Q: The target is the addiction module toxin RelE from Yersiniaceae.

Target sequence: MYDVTVLPAAQKELRKLPMPLYVSLVDAIEELEFHGPALQDPQVRYVGNGMREVRVTTQDGLGRAFYFFMQGRRIYVVHILHKKTAKTPRQDLELAIERMKNIKRNEYERC

Starting minibinder: MSELEEEIEDKIKLIERLIRYFNKYYKRRKSPGDFKLAISIARIIAKESKNLQELLEELKAQQ

Modelled complex:
Amino acid sequence: MYDVTVLPAAQKELRKLPMPLYVSLVDAIEELEFHGPALQDPQVRYVGNGMREVRVTTQDGLGRAFYFFMQGRRIYVVHILHKKTAKTPRQDLELAIERMKNIKRNEYERC
Amino acid sequence: MSELEEEIEDKIKLIERLIRYFNKYYKRRKSPGDFKLAISIARIIAKESKNLQELLEELKAQQ
């Protein structure tokens, strides 16, 4: 099993979702704990820089969670997005990448 | 109010919201989707209640 950390900022974003999307994303994040890298297409999309996105669809629209892998079977969920368009907005992708880089930088600097 | 106390309060509010939506879907359950949502919410309530217990024990240890 994998150790999944949902960043505090991502937890706040998750709490803002309509309840069906909230439940579906929590379920998808739990699948990450169990399956790790085996969770794949069509539910998972690679978005560059080692970042992945898991997507869920409900009657309330599309929810997305951006995550990446760290060594030692660790996964960080860094950003939650409620749908707007079919493609990921650049600002949301850049925010997710920034949060990922901050986590990786802190790991290297403490070594 | 400390950061830990704020986290506990946020967790309580989340659990209250989960219970309200559980009641909504369970009492109305006219579709397979409503019943499935109620089951999922019950599972999440259990997980969040365990997390709340852990936060409370941490707070107790600080006092």

A: All structures and binding effects here are predicted rather than measured, and may be mistaken.

Q: What happens with serine in place of the binder's Tyr21, which rests against target Met19?

A: It is predicted to be tolerated, scoring about level with the start, which remains the working design. Serine still touches Met19, so the ring seems dispensable here.

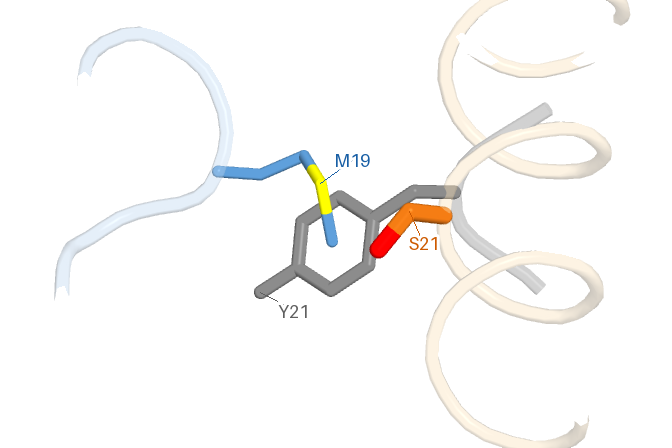
Serine in place of Tyr21 beside target Met19, with the old side chain gray, the new one orange and the target blue. Each close-up shows one of several predicted models, with close polar atoms joined by dashes; the text counts only contacts that most of the models share.

Q: And aspartate in place of Ser40, which grazes target Val23 and Asp27 from the second helix?

A: That scores far below the working design, with no reliable bound arrangement. A negative charge so near Asp27 is probably repelled.

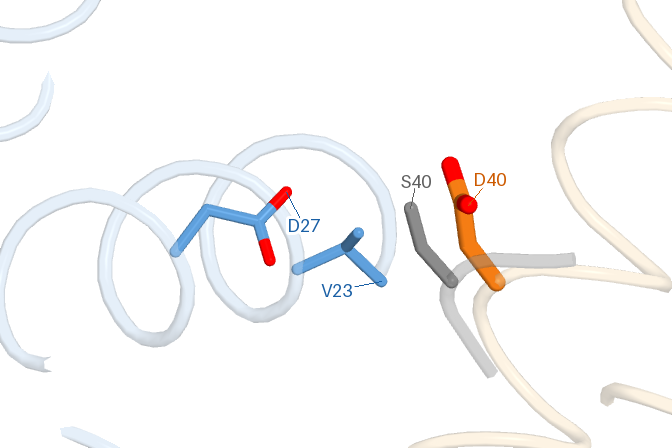
Aspartate in place of Ser40, with target Val23 and Asp27.

Q: Binder Leu37 touches target Pro20 and Val23, Arg43 pairs with target Asp27 and Glu30, and Ile44 sits against target Tyr22, Val23 and Val26. What about methionine in place of both Leu37 and Ile44, with phenylalanine in place of Arg43?

A: The combination is predicted to be very damaging, and its placement is uncertain. Phenylalanine cannot form arginine's salt bridges, though either methionine could also contribute.

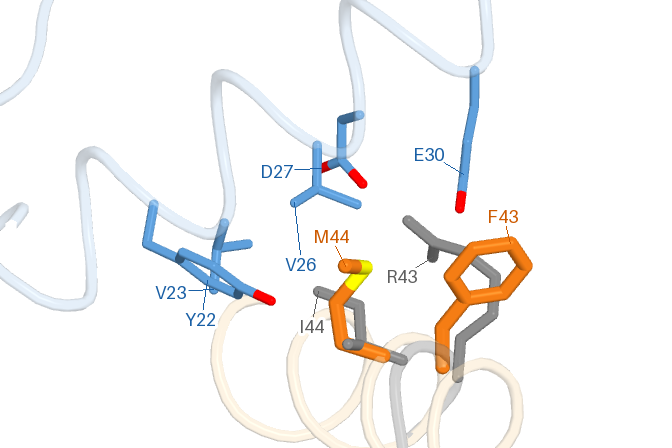
Methionine in place of Ile44 and phenylalanine in place of Arg43, overlaid on the earlier pose by target Tyr22, Val23, Val26, Asp27 and Glu30.

Q: How about lysine in place of Leu18, which contacts target Met19, plus serine in place of Leu37, over target Pro20 and Val23?

A: This variant falls far below the working design and has no dependable pose. Both mutations put polar groups against nonpolar surface, a likely cost.

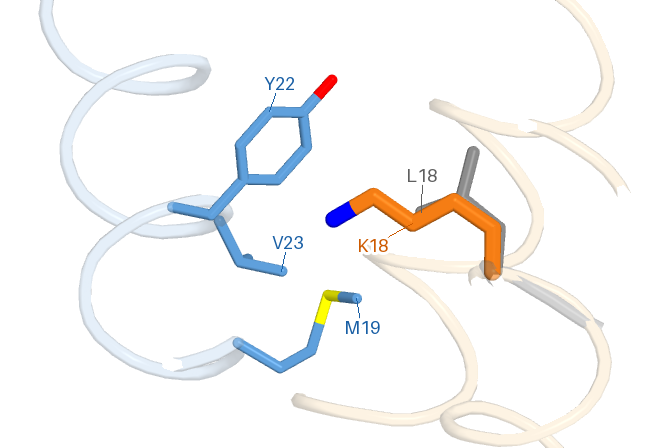
Lysine in place of Leu18, overlaid on the earlier pose by target Met19, Tyr22 and Val23.

Q: Binder Asp10 brushes target Arg15, and Leu14 leans on target Tyr22. What of lysine in place of Asp10, valine in place of Leu14 and isoleucine in place of Leu37?

A: Together they are predicted to be severely damaging, leaving the contacts unclear. Lysine may repel Arg15, and the two beta-branched residues may suit their helices less than leucine does.

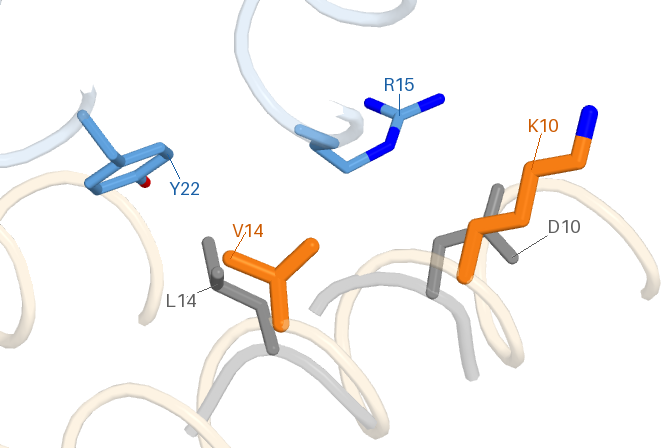
Valine in place of Leu14 and lysine in place of Asp10, with target Arg15 and Tyr22.

Q: And just valine in place of Ile44, on target Tyr22, Val23 and Val26?

A: It scores far below the working design, without a trustworthy pose. Valine is only one carbon smaller, which suggests this hydrophobic patch needs isoleucine's full reach.

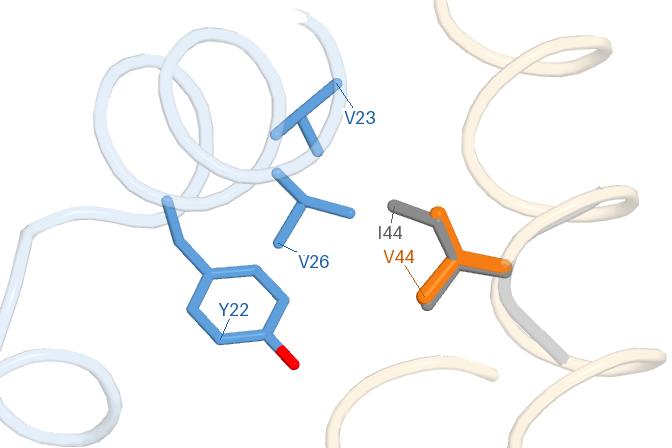
Valine in place of Ile44, overlaid on the earlier pose by target Tyr22, Val23 and Val26.

Q: Binder Ile41 lightly touches target Met19 and Val23. What about arginine in place of Ile41, with valine in place of Leu14 by target Tyr22 and glutamine in place of Ser40 by target Asp27?

A: The predicted damage is large, and no clear docking emerges. Arginine and glutamine may crowd the surface around Val23 with polar groups, but the three effects cannot be separated.

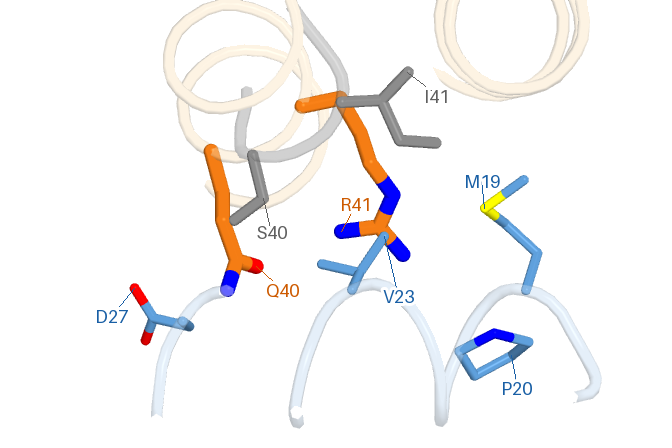
Arginine in place of Ile41 and glutamine in place of Ser40, with target Met19, Pro20, Val23 and Asp27.

Q: What does leucine in place of Arg43, the partner of target Asp27 and Glu30, do alone?

A: It scores below the working design, and its position on the target is doubtful. Leucine presumably leaves those carboxylates short of a positive partner.

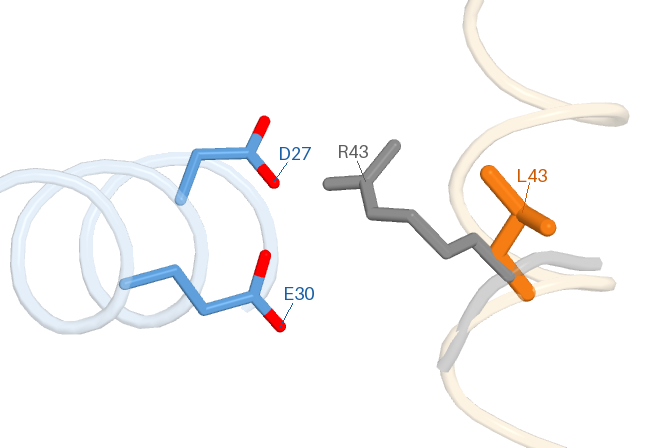
Leucine in place of Arg43, with target Asp27 and Glu30.

Q: And tyrosine in place of Leu14, against target Tyr22?

A: That mutation is predicted to be damaging. No pose is convincing, but a second ring may be too bulky beside Tyr22.

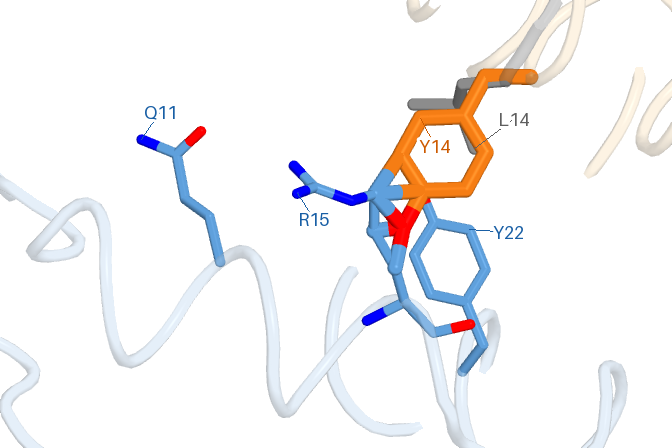
Tyrosine in place of Leu14, with target Gln11, Arg15 and Tyr22.

Q: How does alanine in place of Leu18, on target Met19, fare?

A: It comes in below the working design, with an unsettled interface. A lone methyl group probably covers too little of the methionine.

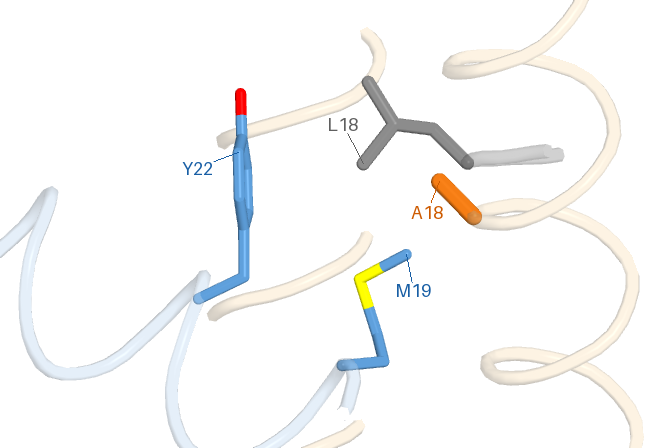
Alanine in place of Leu18, with target Met19 and Tyr22.

Q: And asparagine in place of Leu14, against target Tyr22?

A: This scores above the working design and replaces it. Asn14 hydrogen-bonds to Tyr22 and lies against target Arg15. Binder Asp10 also settles against Arg15, Lys11 gains a hydrogen bond to target Gln11, and Leu18 reaches Tyr22. A compact amide seems to suit this polar edge of the patch.

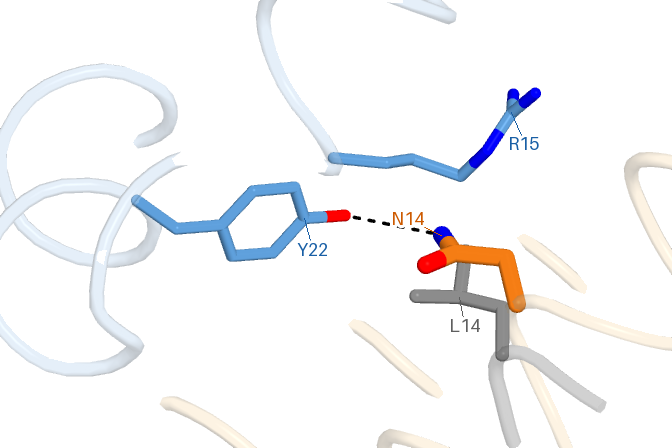
Asparagine in place of Leu14, with target Arg15 and Tyr22.

Q: With Asn14 kept, what about isoleucine in place of Tyr21, on target Met19?

A: It is predicted to be very damaging, and the binder cannot be placed reliably. Since serine was tolerated earlier, isoleucine's branched shape is a likelier cause than the missing ring.

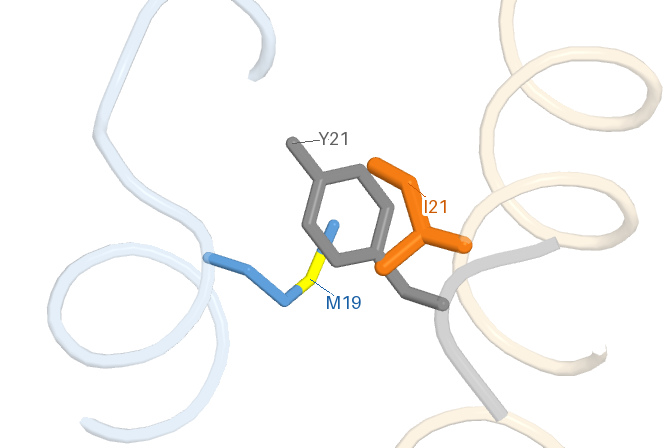
Isoleucine in place of Tyr21, with target Met19.

Q: Binder Asp10 now forms a salt bridge with target Arg15. What about glutamate in place of Asp10, threonine in place of Tyr21 on target Met19, and methionine in place of Leu37 on target Pro20 and Val23?

A: The variant scores below the working design. All three keep their partners, though glutamate retains only the salt bridge without the packing. Binder Asn14 gains packing against target Tyr22, but Tyr25 leaves Met19, Lys47 loses a bridge to target Glu33, and Lys11 nears the like-charged Arg15. These small costs may add up.

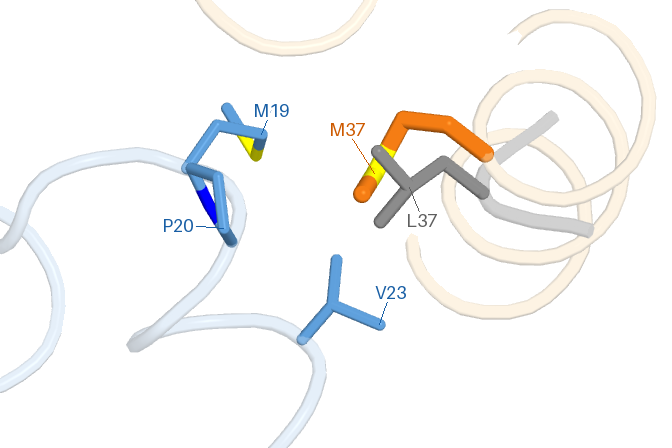
Methionine in place of Leu37, with target Met19, Pro20 and Val23.

Q: Consider serine in place of Leu18, methionine in place of Tyr25 and alanine in place of Arg43. Leu18 touches target Met19 and Tyr22, Tyr25 touches Met19, and Arg43 bridges target Asp27 and Glu30.

A: That set lands far below the working design, with no credible pose. Removing hydrophobic cover and charge pairing together is the probable reason.

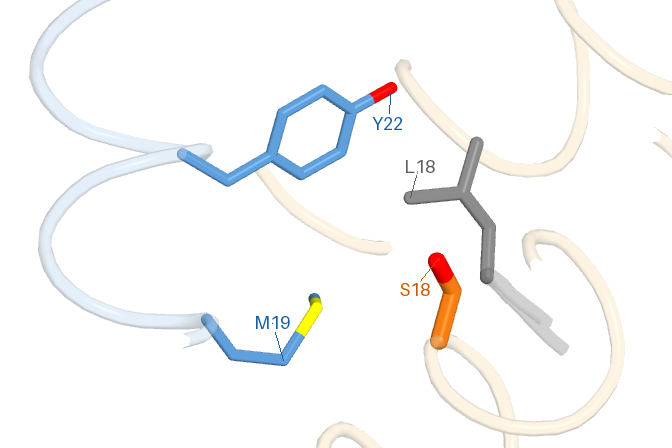
Serine in place of Leu18, with target Met19 and Tyr22.

Q: What about asparagine in place of Arg28, a loop residue without lasting target contact, and glycine in place of Ser40, which skims target Val23 and Asp27?

A: The pair is predicted to be advantageous, and both are carried forward. Asn28 makes no stable contact and Gly40 only grazes Val23, while binder Asp10 loses its packing on target Arg15 and Lys47 its bridge to target Glu33. The contacts do not explain the gain.

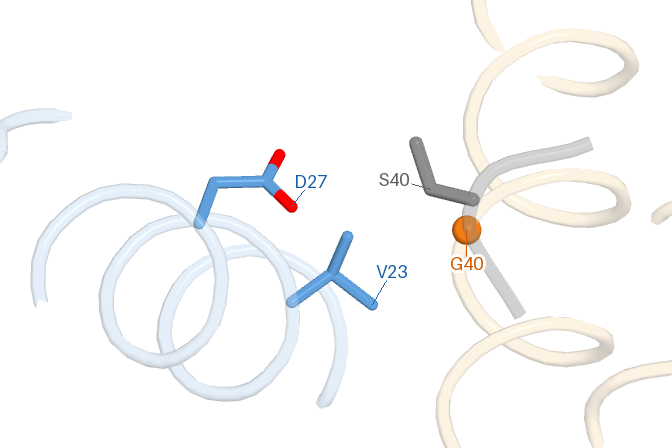
Glycine in place of Ser40, with target Val23 and Asp27.

Q: And phenylalanine in place of Leu18, which lies on target Met19?

A: It scores far below the working design, and the docking is uncertain. With alanine also damaging, this site appears to need leucine's size and shape.

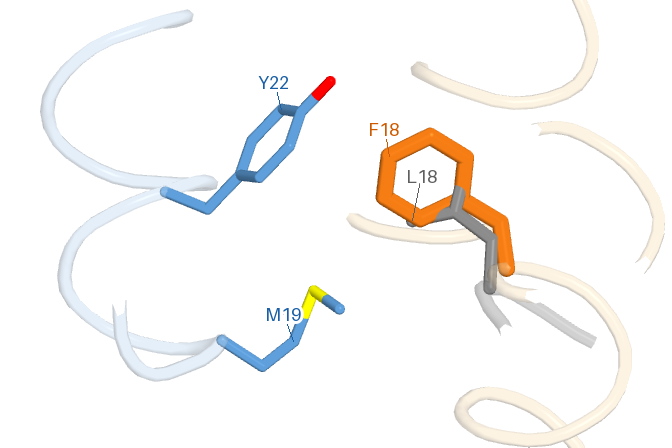
Phenylalanine in place of Leu18, with target Met19 and Tyr22.

Q: Binder Leu18 and Ile41 both now press on target Met19. What of valine in place of Leu18 and methionine in place of Ile41?

A: They are predicted to be damaging. Met41 keeps its contact, but Val18 hardly reaches target Met19 and Tyr22, and binder Tyr25 loses Met19. Looser packing around that methionine may be responsible.

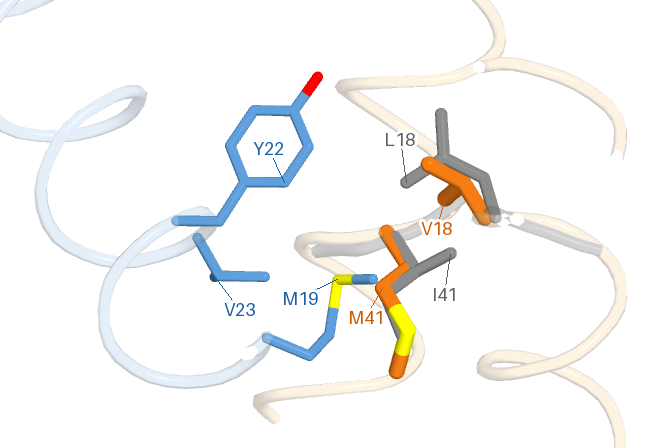
Methionine in place of Ile41 and valine in place of Leu18, with target Met19, Tyr22 and Val23.

Q: How about asparagine in place of Asp34, arginine in place of Lys47 and serine in place of Asn51? Only Lys47 has a steady partner, target Glu30, through packing and a salt bridge.

A: This variant scores above the working design and takes over. Arg47 keeps both interactions and also bridges to target Glu33, while Asn34 and Ser51 make no persistent contact. Arginine's broad charged group plausibly helps by spanning both glutamates, although the other mutations may contribute.

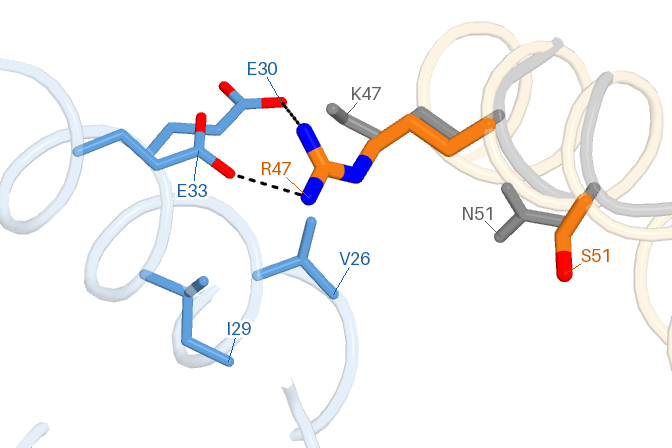
Arginine in place of Lys47 and serine in place of Asn51, with target Val26, Ile29, Glu30 and Glu33.

Q: And valine in place of Arg17, which hydrogen-bonds to the backbone of target Arg15, with lysine in place of Arg47, which bridges target Glu30 and Glu33?

A: The result is far below the working design. Val17 has no steady contact, and Lys47 touches target Val26 and bridges Glu30 but not Glu33. Either lost interaction could matter.

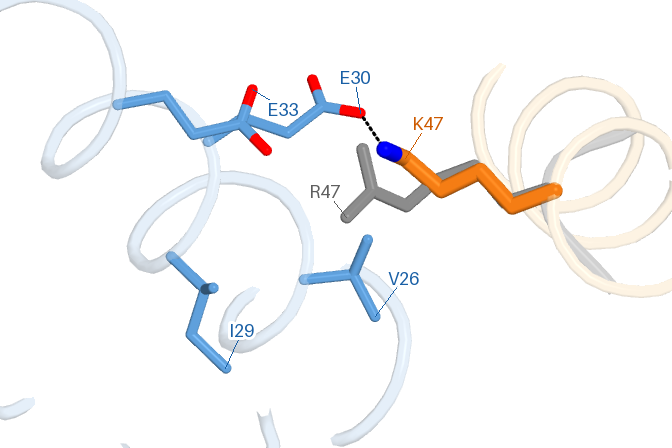
Lysine in place of Arg47, with target Val26, Ile29, Glu30 and Glu33.

Q: Which design is best overall?

A: The one carrying Asn14, Asn28, Asn34, Gly40, Arg47 and Ser51. It scores far above the start, with a confidently predicted interface.

Final sequence: MSELEEEIEDKIKNIERLIRYFNKYYKNRKSPGNFKLAIGIARIIARESKSLQELLEELKAQQ

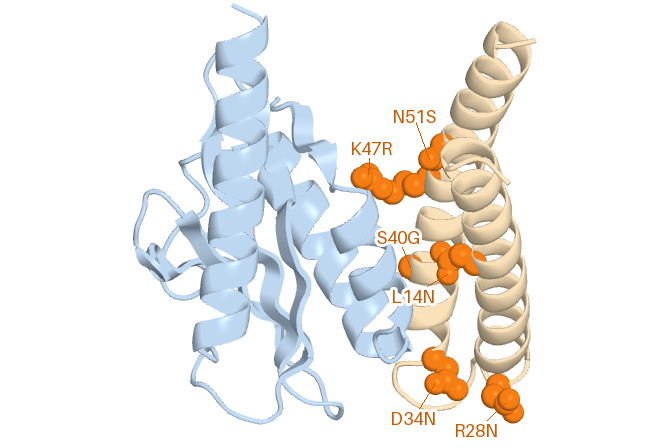
The final complex, with the target pale blue, the binder pale orange and side chains that differ from the start as orange spheres.

Q: What does this target want from a binder?

A: The predictions favor a closely fitted hydrophobic center. Binder Leu18, Tyr21, Tyr25 and Ile41 surround target Met19, Leu37 covers target Pro20 and Val23, and Ile44 meets target Tyr22, Val23 and Val26.

On one flank they favor polar partners: binder Asn14 for target Tyr22, Lys11 for target Gln11, and Asp10 and Arg17 for the side chain and backbone, respectively, of target Arg15. On the other, they favor arginines at binder positions 43 and 47, facing target Asp27, Glu30 and Glu33.

In the binder, they favor keeping position 40 small and uncharged, and they argue against shortening Ile44, resizing Leu18, removing the charge of Arg43, or placing tyrosine at 14 or isoleucine at 21.